# Interface edits in a minibinder designed against a 2'-5' RNA ligase family protein

The binder covered a mixed surface on a 2'-5' RNA ligase family protein from Sphingomonadales: a largely nonpolar patch of proline and tryptophan, a polar center containing histidines, and flanking loops bearing arginine and lysine. All structures and binding outcomes described here were computed, and none was measured.

Target sequence: MGTAPLLITAELPGDVLAWADTLRRAHYPPERNRLRAHVTLFHALPPSAEGEVRRLLADLAKGPPPEARIGGIMNLGRGTAFDVDSPAMVQLHSIMAERLHGLLTMQDDRRLRLHITVQNKVEPAAARALQTELAQLNERRKFVFRGFGLYAWEEGLWREIAQYPFRG

Starting design, a 73-residue minibinder: SIINMSNPDIIRMIKRILRRMLADLERELALAESDDSDFYRGRRGGSADADDRENKALRAAIRIIRRLLRLLD

A model of the two together, with the target as the first chain:
Amino acid sequence: MGTAPLLITAELPGDVLAWADTLRRAHYPPERNRLRAHVTLFHALPPSAEGEVRRLLADLAKGPPPEARIGGIMNLGRGTAFDVDSPAMVQLHSIMAERLHGLLTMQDDRRLRLHITVQNKVEPAAARALQTELAQLNERRKFVFRGFGLYAWEEGLWREIAQYPFRG
Amino acid sequence: SIINMSNPDIIRMIKRILRRMLADLERELALAESDDSDFYRGRRGGSADADDRENKALRAAIRIIRRLLRLLD
Repeated sequence: MGTAPLLITAELPGDVLAWADTLRRAHYPPERNRLRAHVTLFHALPPSAEGEVRRLLADLAKGPPPEARIGGIMNLGRGTAFDVDSPAMVQLHSIMAERLHGLLTMQDDRRLRLHITVQNKVEPAAARALQTELAQLNERRKFVFRGFGLYAWEEGLWREIAQYPFRG
Repeated sequence: SIINMSNPDIIRMIKRILRRMLADLERELALAESDDSDFYRGRRGGSADADDRENKALRAAIRIIRRLLRLLD
């Protein structure tokens, strides 16, 4: 009987993952950098939802990998992210949100903005400096999501429960 | 009513309240430690020191509640 909140992610393909993780290793405070690069779909669901979430993710992962594109720089205030454009993943998120209605945090009950965080928990000046630097890359690559990830918050770390690769 | 509850009933009620508090605090800590905590929560992200103090207070509260639950076992 755990008290561990659940995290649901959209998982990145190997090349995008490696690229984003290189940025995280360089710019995310190492004591705070607890996960590989990802896109968060739901931040902290109650642990009692695990069974329903596992069934939902397994079912939705039977579909084709959603297409996505890296967008512009997103200012997190004390961090930096890349915006992600994926109407297909937004659709999948909407399906999940409807099934999980009543269980969502305030953060997860707000308008969805898919993004890949490469820096958080720094001073705003450091965030602005990185954003200026990364804007010069003009990174706009297309990719497909690899799958969903499910994690539990245990003892200050996210423990991986399961991965749900898209099958197509 | 609570006034008429036996000692075992009172202990069960206290444990239930502590478990609920623990779950709420763990959820809040997980949100505070998320990749985009300042962006979605609308929290003023002006000071890392203020964030560190809040997280330390959450962790301290969690430790206390866990200790109390162990003592009531």

The binder met this surface mainly through its first helix, the following loop and its second helix. Each mutant was made from, and compared with, the best design so far.

## 1. E33D

Binder Glu33, in the first helix, formed salt bridges with target Arg32 and Arg34 and lay against Trp153. The mutant scored level with the starting design and was not kept. Aspartate retained target Arg34 and Trp153 but lost Arg32, suggesting that this salt bridge was dispensable.

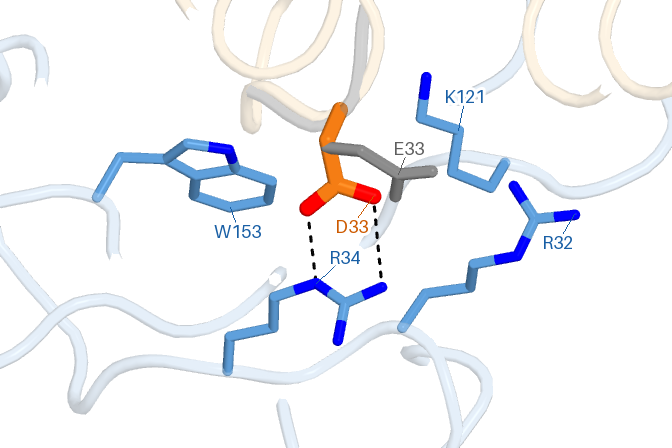
E33D beside target Arg32, Arg34, Lys121 and Trp153, with the old side chain in gray, the new one in orange and target residues in blue. Throughout, dashed lines are the polar contacts of just the one model drawn; only those that persist from model to model count as bonds in the text.

## 2. L31Y and S47E

Binder Leu31, in the first helix, contacted target His43, Ala44, Thr105 and Gln107, while loop residue Ser47 grazed target Arg78. The pair was predicted to weaken binding and was dropped. Tyr31 lost target Ala44 and Thr105, and Glu47 found no lasting partner. The ring may have been too bulky, although neither edit was tested alone.

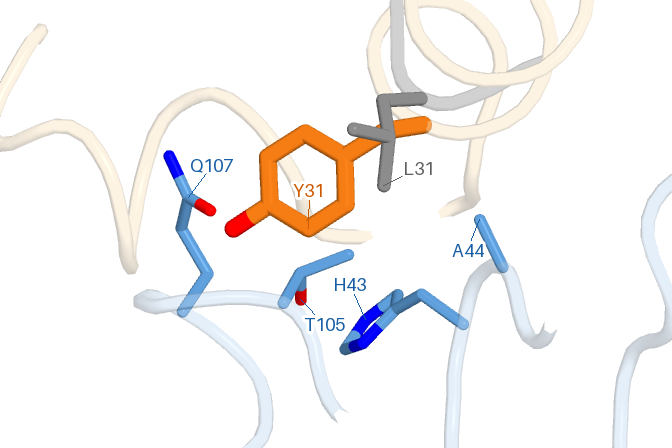
L31Y with target His43, Ala44, Thr105 and Gln107.

## 3. L29I

Binder Leu29, in the first helix, rested against target Trp153. Predicted binding was essentially unchanged, and leucine stayed. Isoleucine met the same tryptophan, which apparently accepted either branching pattern.

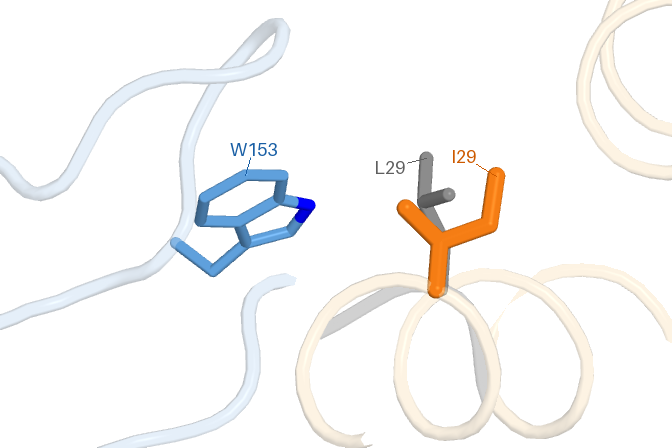
L29I next to target Trp153.

## 4. D36E and R41Q

Binder Asp36, in the loop, hydrogen-bonded to target His43 and His115; Arg41, in the second helix, had no persistent contact. The mutant came out behind in the prediction and was discarded. Glu36 kept both bonds and added one to target Thr117, but binder Ser34 lost its backbone bond to target Asn120. The longer acid may have displaced the loop, though Gln41, still without a partner, could also have contributed.

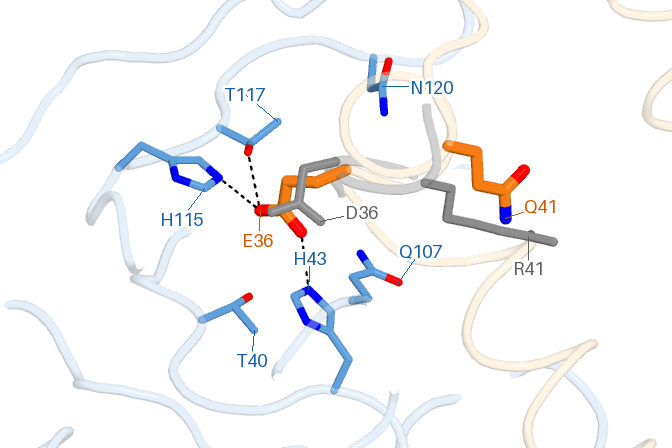
D36E and R41Q, with target His43, His115, Thr117 and Asn120.

## 5. A30V, L31K, E33D and S37H

Binder Ala30 sat against target Pro5, Trp153 and Trp158, and binder Ser37 hydrogen-bonded to target Lys121; Leu31 and Glu33 had their original contacts. The mutant scored below the best design so far and was not kept. No reliable binding arrangement emerged. Since E33D alone had been neutral, the other edits were likelier causes, perhaps through crowding or burial of the lysine's charge.

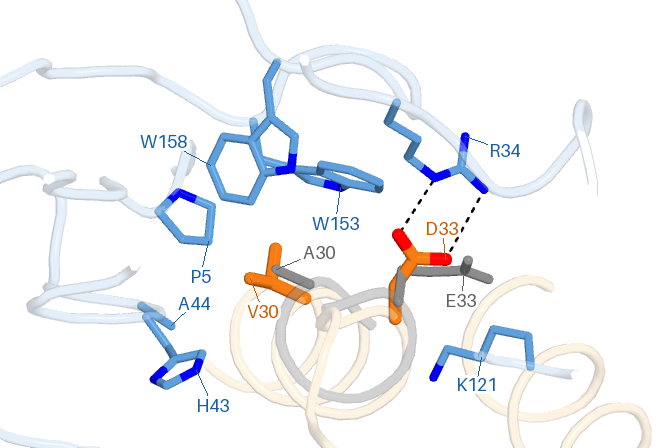
A30V and E33D near target Pro5, Arg34, Trp153 and Trp158.

## 6. A32P

Binder Ala32, late in the first helix, made a backbone hydrogen bond to target Lys121. The modelled interaction became much weaker, and the edit was rejected. The binder could not be placed with confidence. Proline cannot donate a helical backbone hydrogen bond and probably distorted the approach to the binding loop.

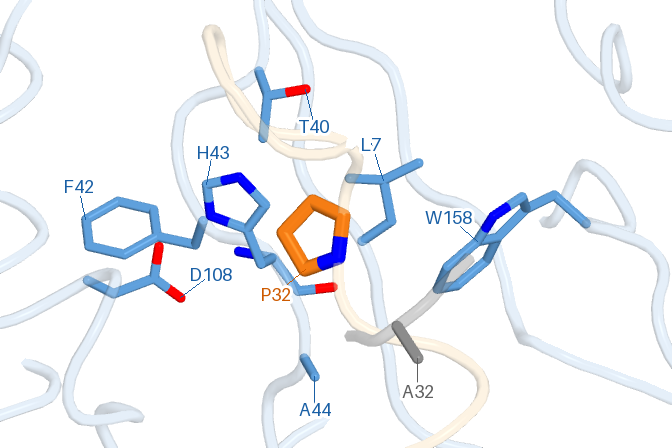
A32P laid onto the earlier design's pose, near target Thr40, Phe42, His43 and Ala44.

## 7. L29V

This edit shortened binder Leu29, which lay on target Trp153. The prediction barely moved, so leucine was retained. Valine still reached the tryptophan, again suggesting that nonpolar contact mattered more than exact shape.

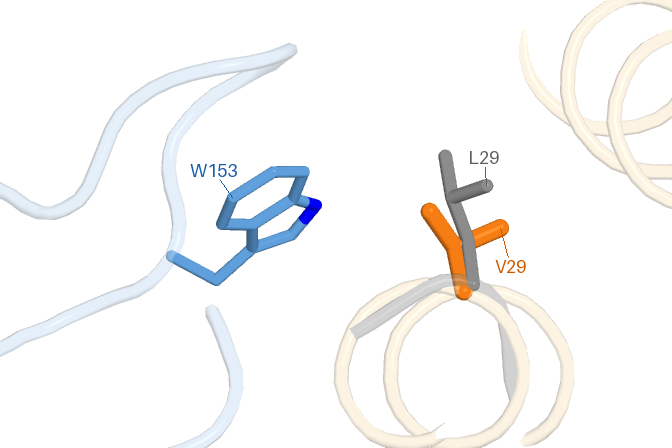
L29V next to target Trp153.

## 8. A30Y and D36N

Binder Ala30 faced target Pro5, Trp153 and Trp158, and binder Asp36 bonded to target His43 and His115. The pair was expected to reduce affinity sharply and was dropped. The modelled complex was too uncertain to assign contacts. Tyrosine may have overfilled the alanine's space, or the neutral amide may have suited the histidines poorly; the effects could not be separated.

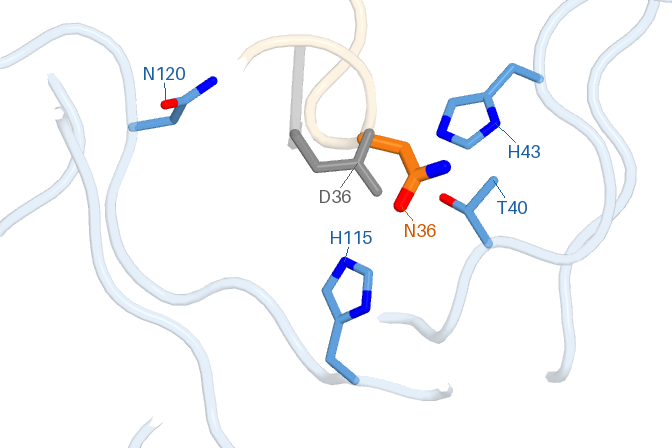
D36N laid onto the earlier design's pose, with target Thr40, His43, His115 and Asn120.

## 9. A23I

Binder Ala23, in the first helix, only brushed target Thr3. The mutant came out ahead in the prediction and became the best design so far. Isoleucine settled against target Thr3 and Pro47, and binder Arg27 gained contacts with target Pro5 and Pro46. The larger nonpolar side chain probably filled space that alanine had left open.

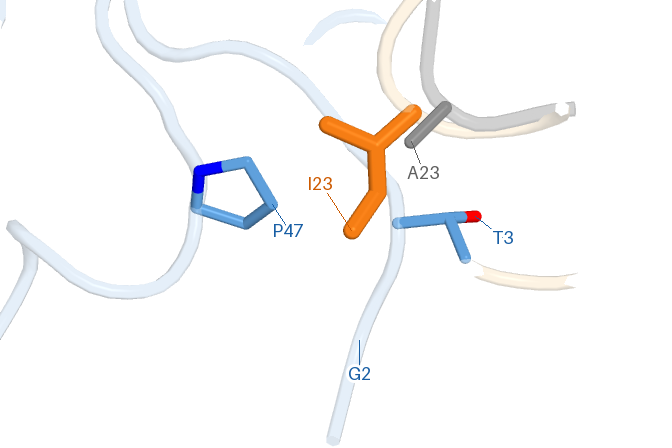
A23I with target Gly2, Thr3 and Pro47.

## 10. F39Y

Binder Phe39, in the second helix, lay against target Met74 and Leu76. The mutant scored on a par with the best design so far and was not adopted. Tyrosine kept both contacts and gained a backbone-to-backbone hydrogen bond with target Leu76. The shared aromatic ring seemed to matter more than the hydroxyl.

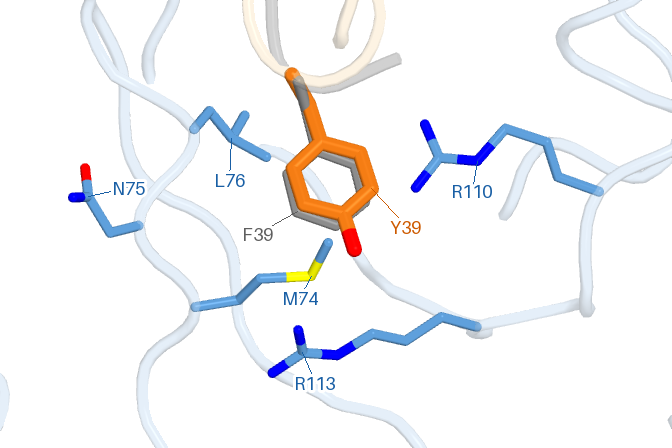
F39Y with target Met74, Asn75, Leu76 and Arg113.

## 11. R19Y

Binder Arg19, in the first helix, made only glancing contact with target Met1 and Thr3. The modelled interaction held steady, and arginine stayed. Tyrosine rested on target Thr3, a contact perhaps too peripheral to matter.

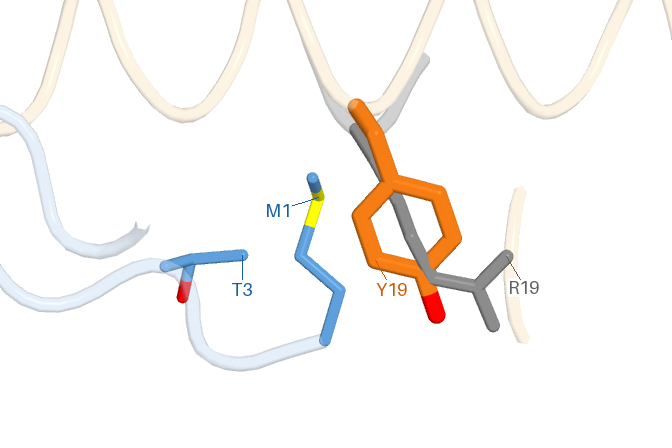
R19Y near target Met1 and Thr3.

## 12. L31V, D38E, F39Y and G42Q

Binder Leu31 contacted target His43, Ala44, Thr105 and Gln107. In the binder's second helix, Asp38 formed a salt bridge with target Arg78, Phe39 touched target Met74 and Leu76, and Gly42 had no regular partner. Together the edits were predicted to strengthen binding, and all were carried forward.

Val31 kept only target Thr105 and Gln107. Glu38 preserved the salt bridge, reached target Lys121 and made a backbone hydrogen bond to Asn120. Tyr39 added target Arg113 and His115, and Gln42 met target Leu76. Broader coverage by the second helix may explain the gain, but no single edit could be credited.

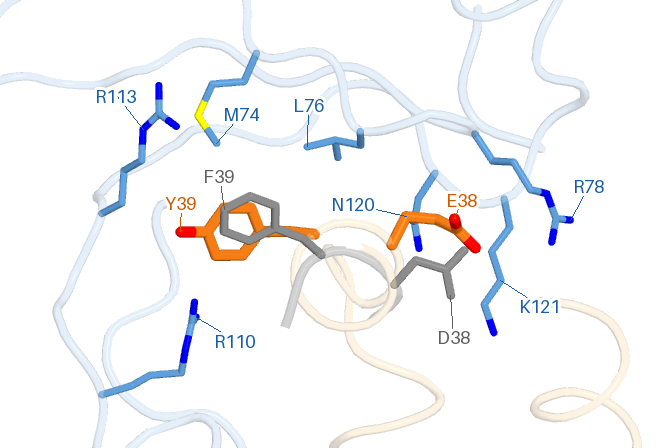
F39Y and D38E among target Met74, Leu76, Arg78, Arg113, Asn120 and Lys121.

## 13. R27F, S34Q, D35N and N55Q

Binder Arg27 hydrogen-bonded to the backbone of target Ala44 and Leu103. Binder Asp35 formed a salt bridge with target Arg24 and hydrogen bonds with Tyr28 and Asn120. Binder Ser34 skimmed target His43 and Asn120, and binder Asn55 skimmed target Lys121. The mutant fell far behind in the prediction and was discarded. It had no dependable docked structure. Removing arginine's hydrogen-bond donors and aspartate's charge was a plausible cause, though neither was isolated.

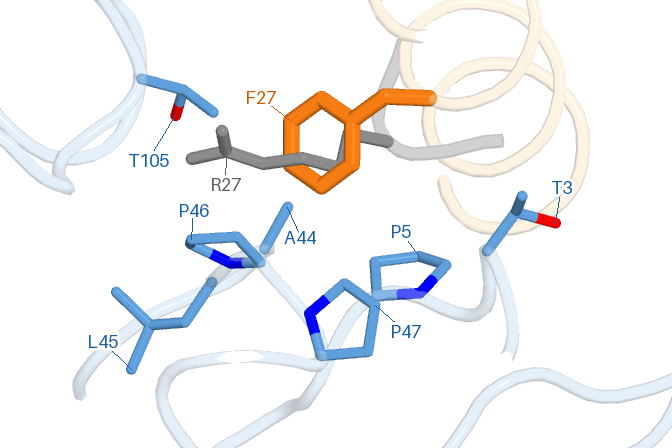
R27F with target Pro5, Ala44, Leu45 and Pro46.

## 14. E26L and N55I

Binder Glu26, in the first helix, touched target Pro5 and hydrogen-bonded to Trp153; binder Asn55, in the third, lightly touched target Lys121. The pair was expected to enhance affinity and was carried forward. Leu26 lay against target Thr3 and Pro5, while Ile55 remained marginal. Elsewhere, binder Arg66 gained a salt bridge with target Glu155. Leucine plausibly suited the nonpolar patch better than an acid, but its contribution was not tested separately.

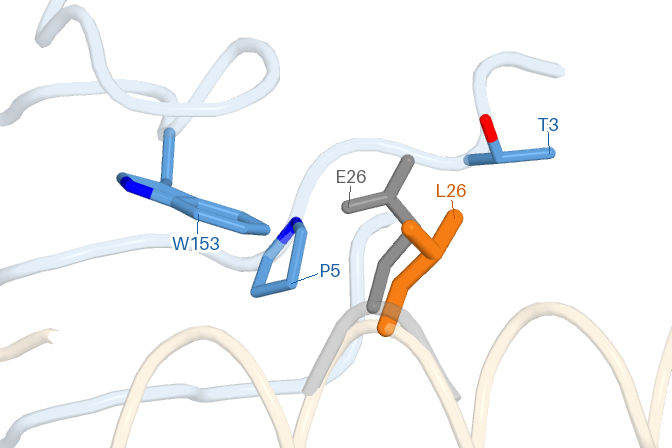
E26L with target Thr3, Pro5 and Trp153.

## 15. E38G

Binder Glu38 formed a salt bridge with target Arg78 and contacted Asn120 and Lys121. Predicted binding stayed about the same, and glutamate was retained. Glycine merely grazed target Leu76 and Asn120, so the salt bridge appeared unnecessary. The contacts did not clearly explain this tolerance.

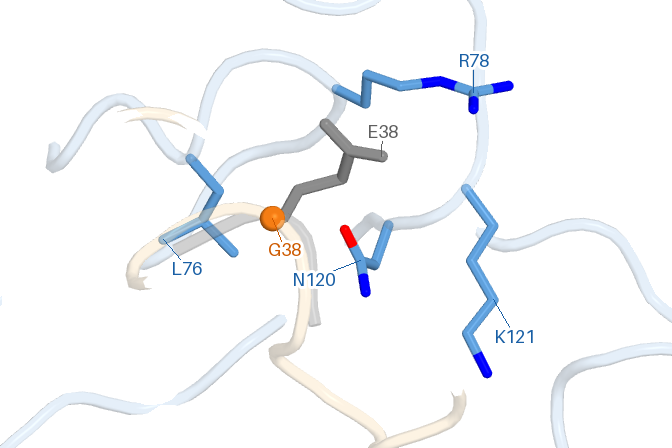
E38G with target Leu76, Arg78, Asn120 and Lys121.

## 16. S1K and E28Q

Neither binder Ser1, at the amino terminus, nor Glu28, in the first helix, consistently touched the target. The mutant scored level with the best design so far and was set aside. Both replacements also stayed clear of the target, which probably explained their lack of effect.

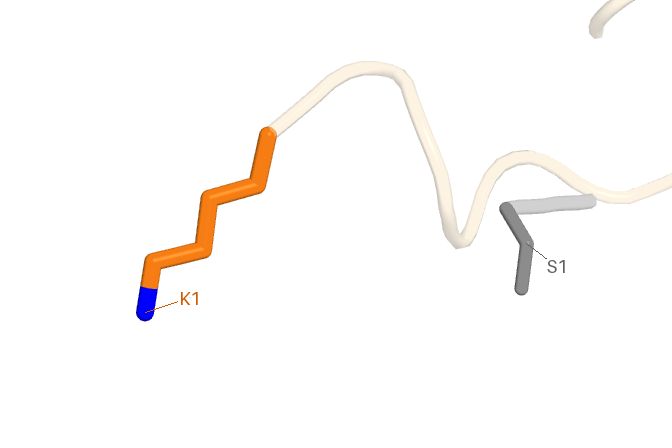
S1K with the old binder laid onto the new pose and no target residue close enough to be drawn.

## 17. D51H

Binder Asp51, in the third helix, no longer held its original salt bridge with target Arg78 or any other stable contact. The edit made little difference to the prediction and was not kept. Histidine just brushed target Arg78. Binder Asp35 lost its salt bridge with target Arg24 but gained a hydrogen bond to Thr117, changes that may have offset each other.

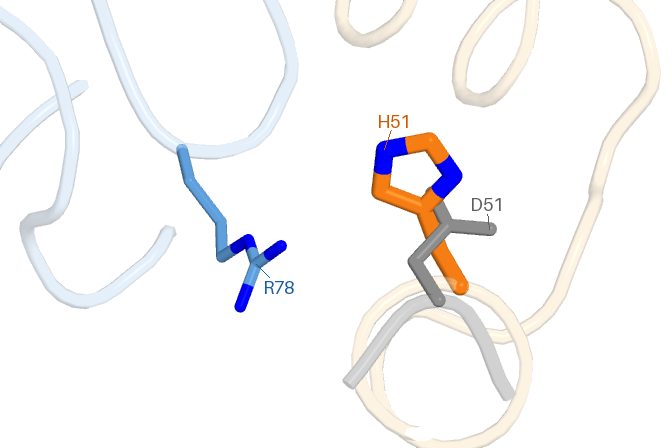
D51H near target Arg78.

## 18. I11V and R19Y

Binder Ile11 and Arg19, both in the first helix, had no lasting target contacts. The modelled interaction was neither stronger nor weaker, and the pair was not adopted. Val11 remained outside the interface, and Tyr19 again met target Thr3 without evident benefit.

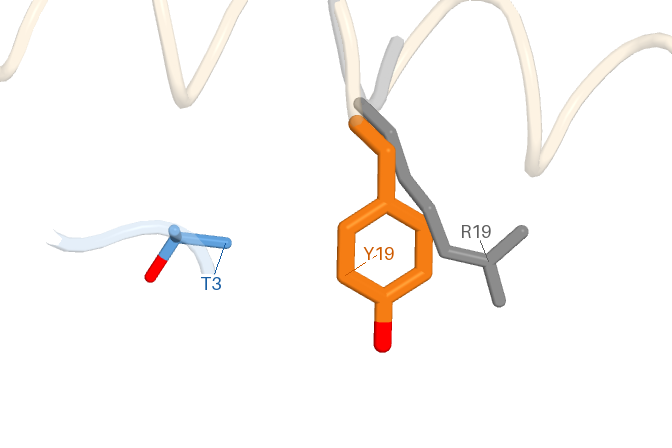
R19Y next to target Thr3.

## The best design

Mutant 14 was the best overall, carrying A23I, E26L, L31V, D38E, F39Y, G42Q and N55I. It scored far above the starting design, with a confidently predicted interface.

Final sequence: SIINMSNPDIIRMIKRILRRMLIDLLRELAVAESDDSEYYRQRRGGSADADDREIKALRAAIRIIRRLLRLLD

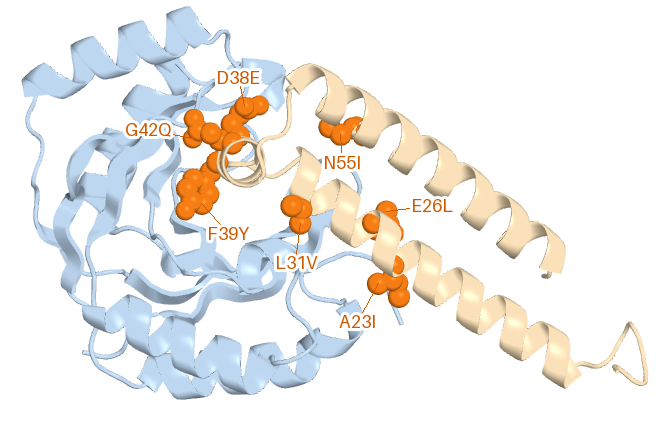
The final complex, with the target in pale blue, the binder in pale orange and side chains that differ from the start as orange spheres.

## What the predictions favored

Along the binder's first helix, the predictions favored nonpolar side chains against target Thr3, Pro5, Pro47 and Trp153. Ile23 was the only gain traced to a single edit, and Leu26 arrived in a favorable pair. Position 29 accepted leucine, isoleucine or valine, while the best design kept compact residues at 30 and 31.

The polar anchors appeared to be binder Arg27, bonding to the target's backbone, Asp35, near target Arg24 and Tyr28, and Asp36, between target His43 and His115. Every mutant replacing any of them fell behind in the prediction, though always alongside other edits. The second helix presented aromatic rings, binder Tyr39 to target Met74 and Leu76 and binder Tyr40 to target His43 and Gln107, whereas the acid at 38 was expendable.

The predictions argued most directly against proline at binder position 32 and, less certainly, against bulky side chains at 30 or 31 and a longer or uncharged replacement for Asp36.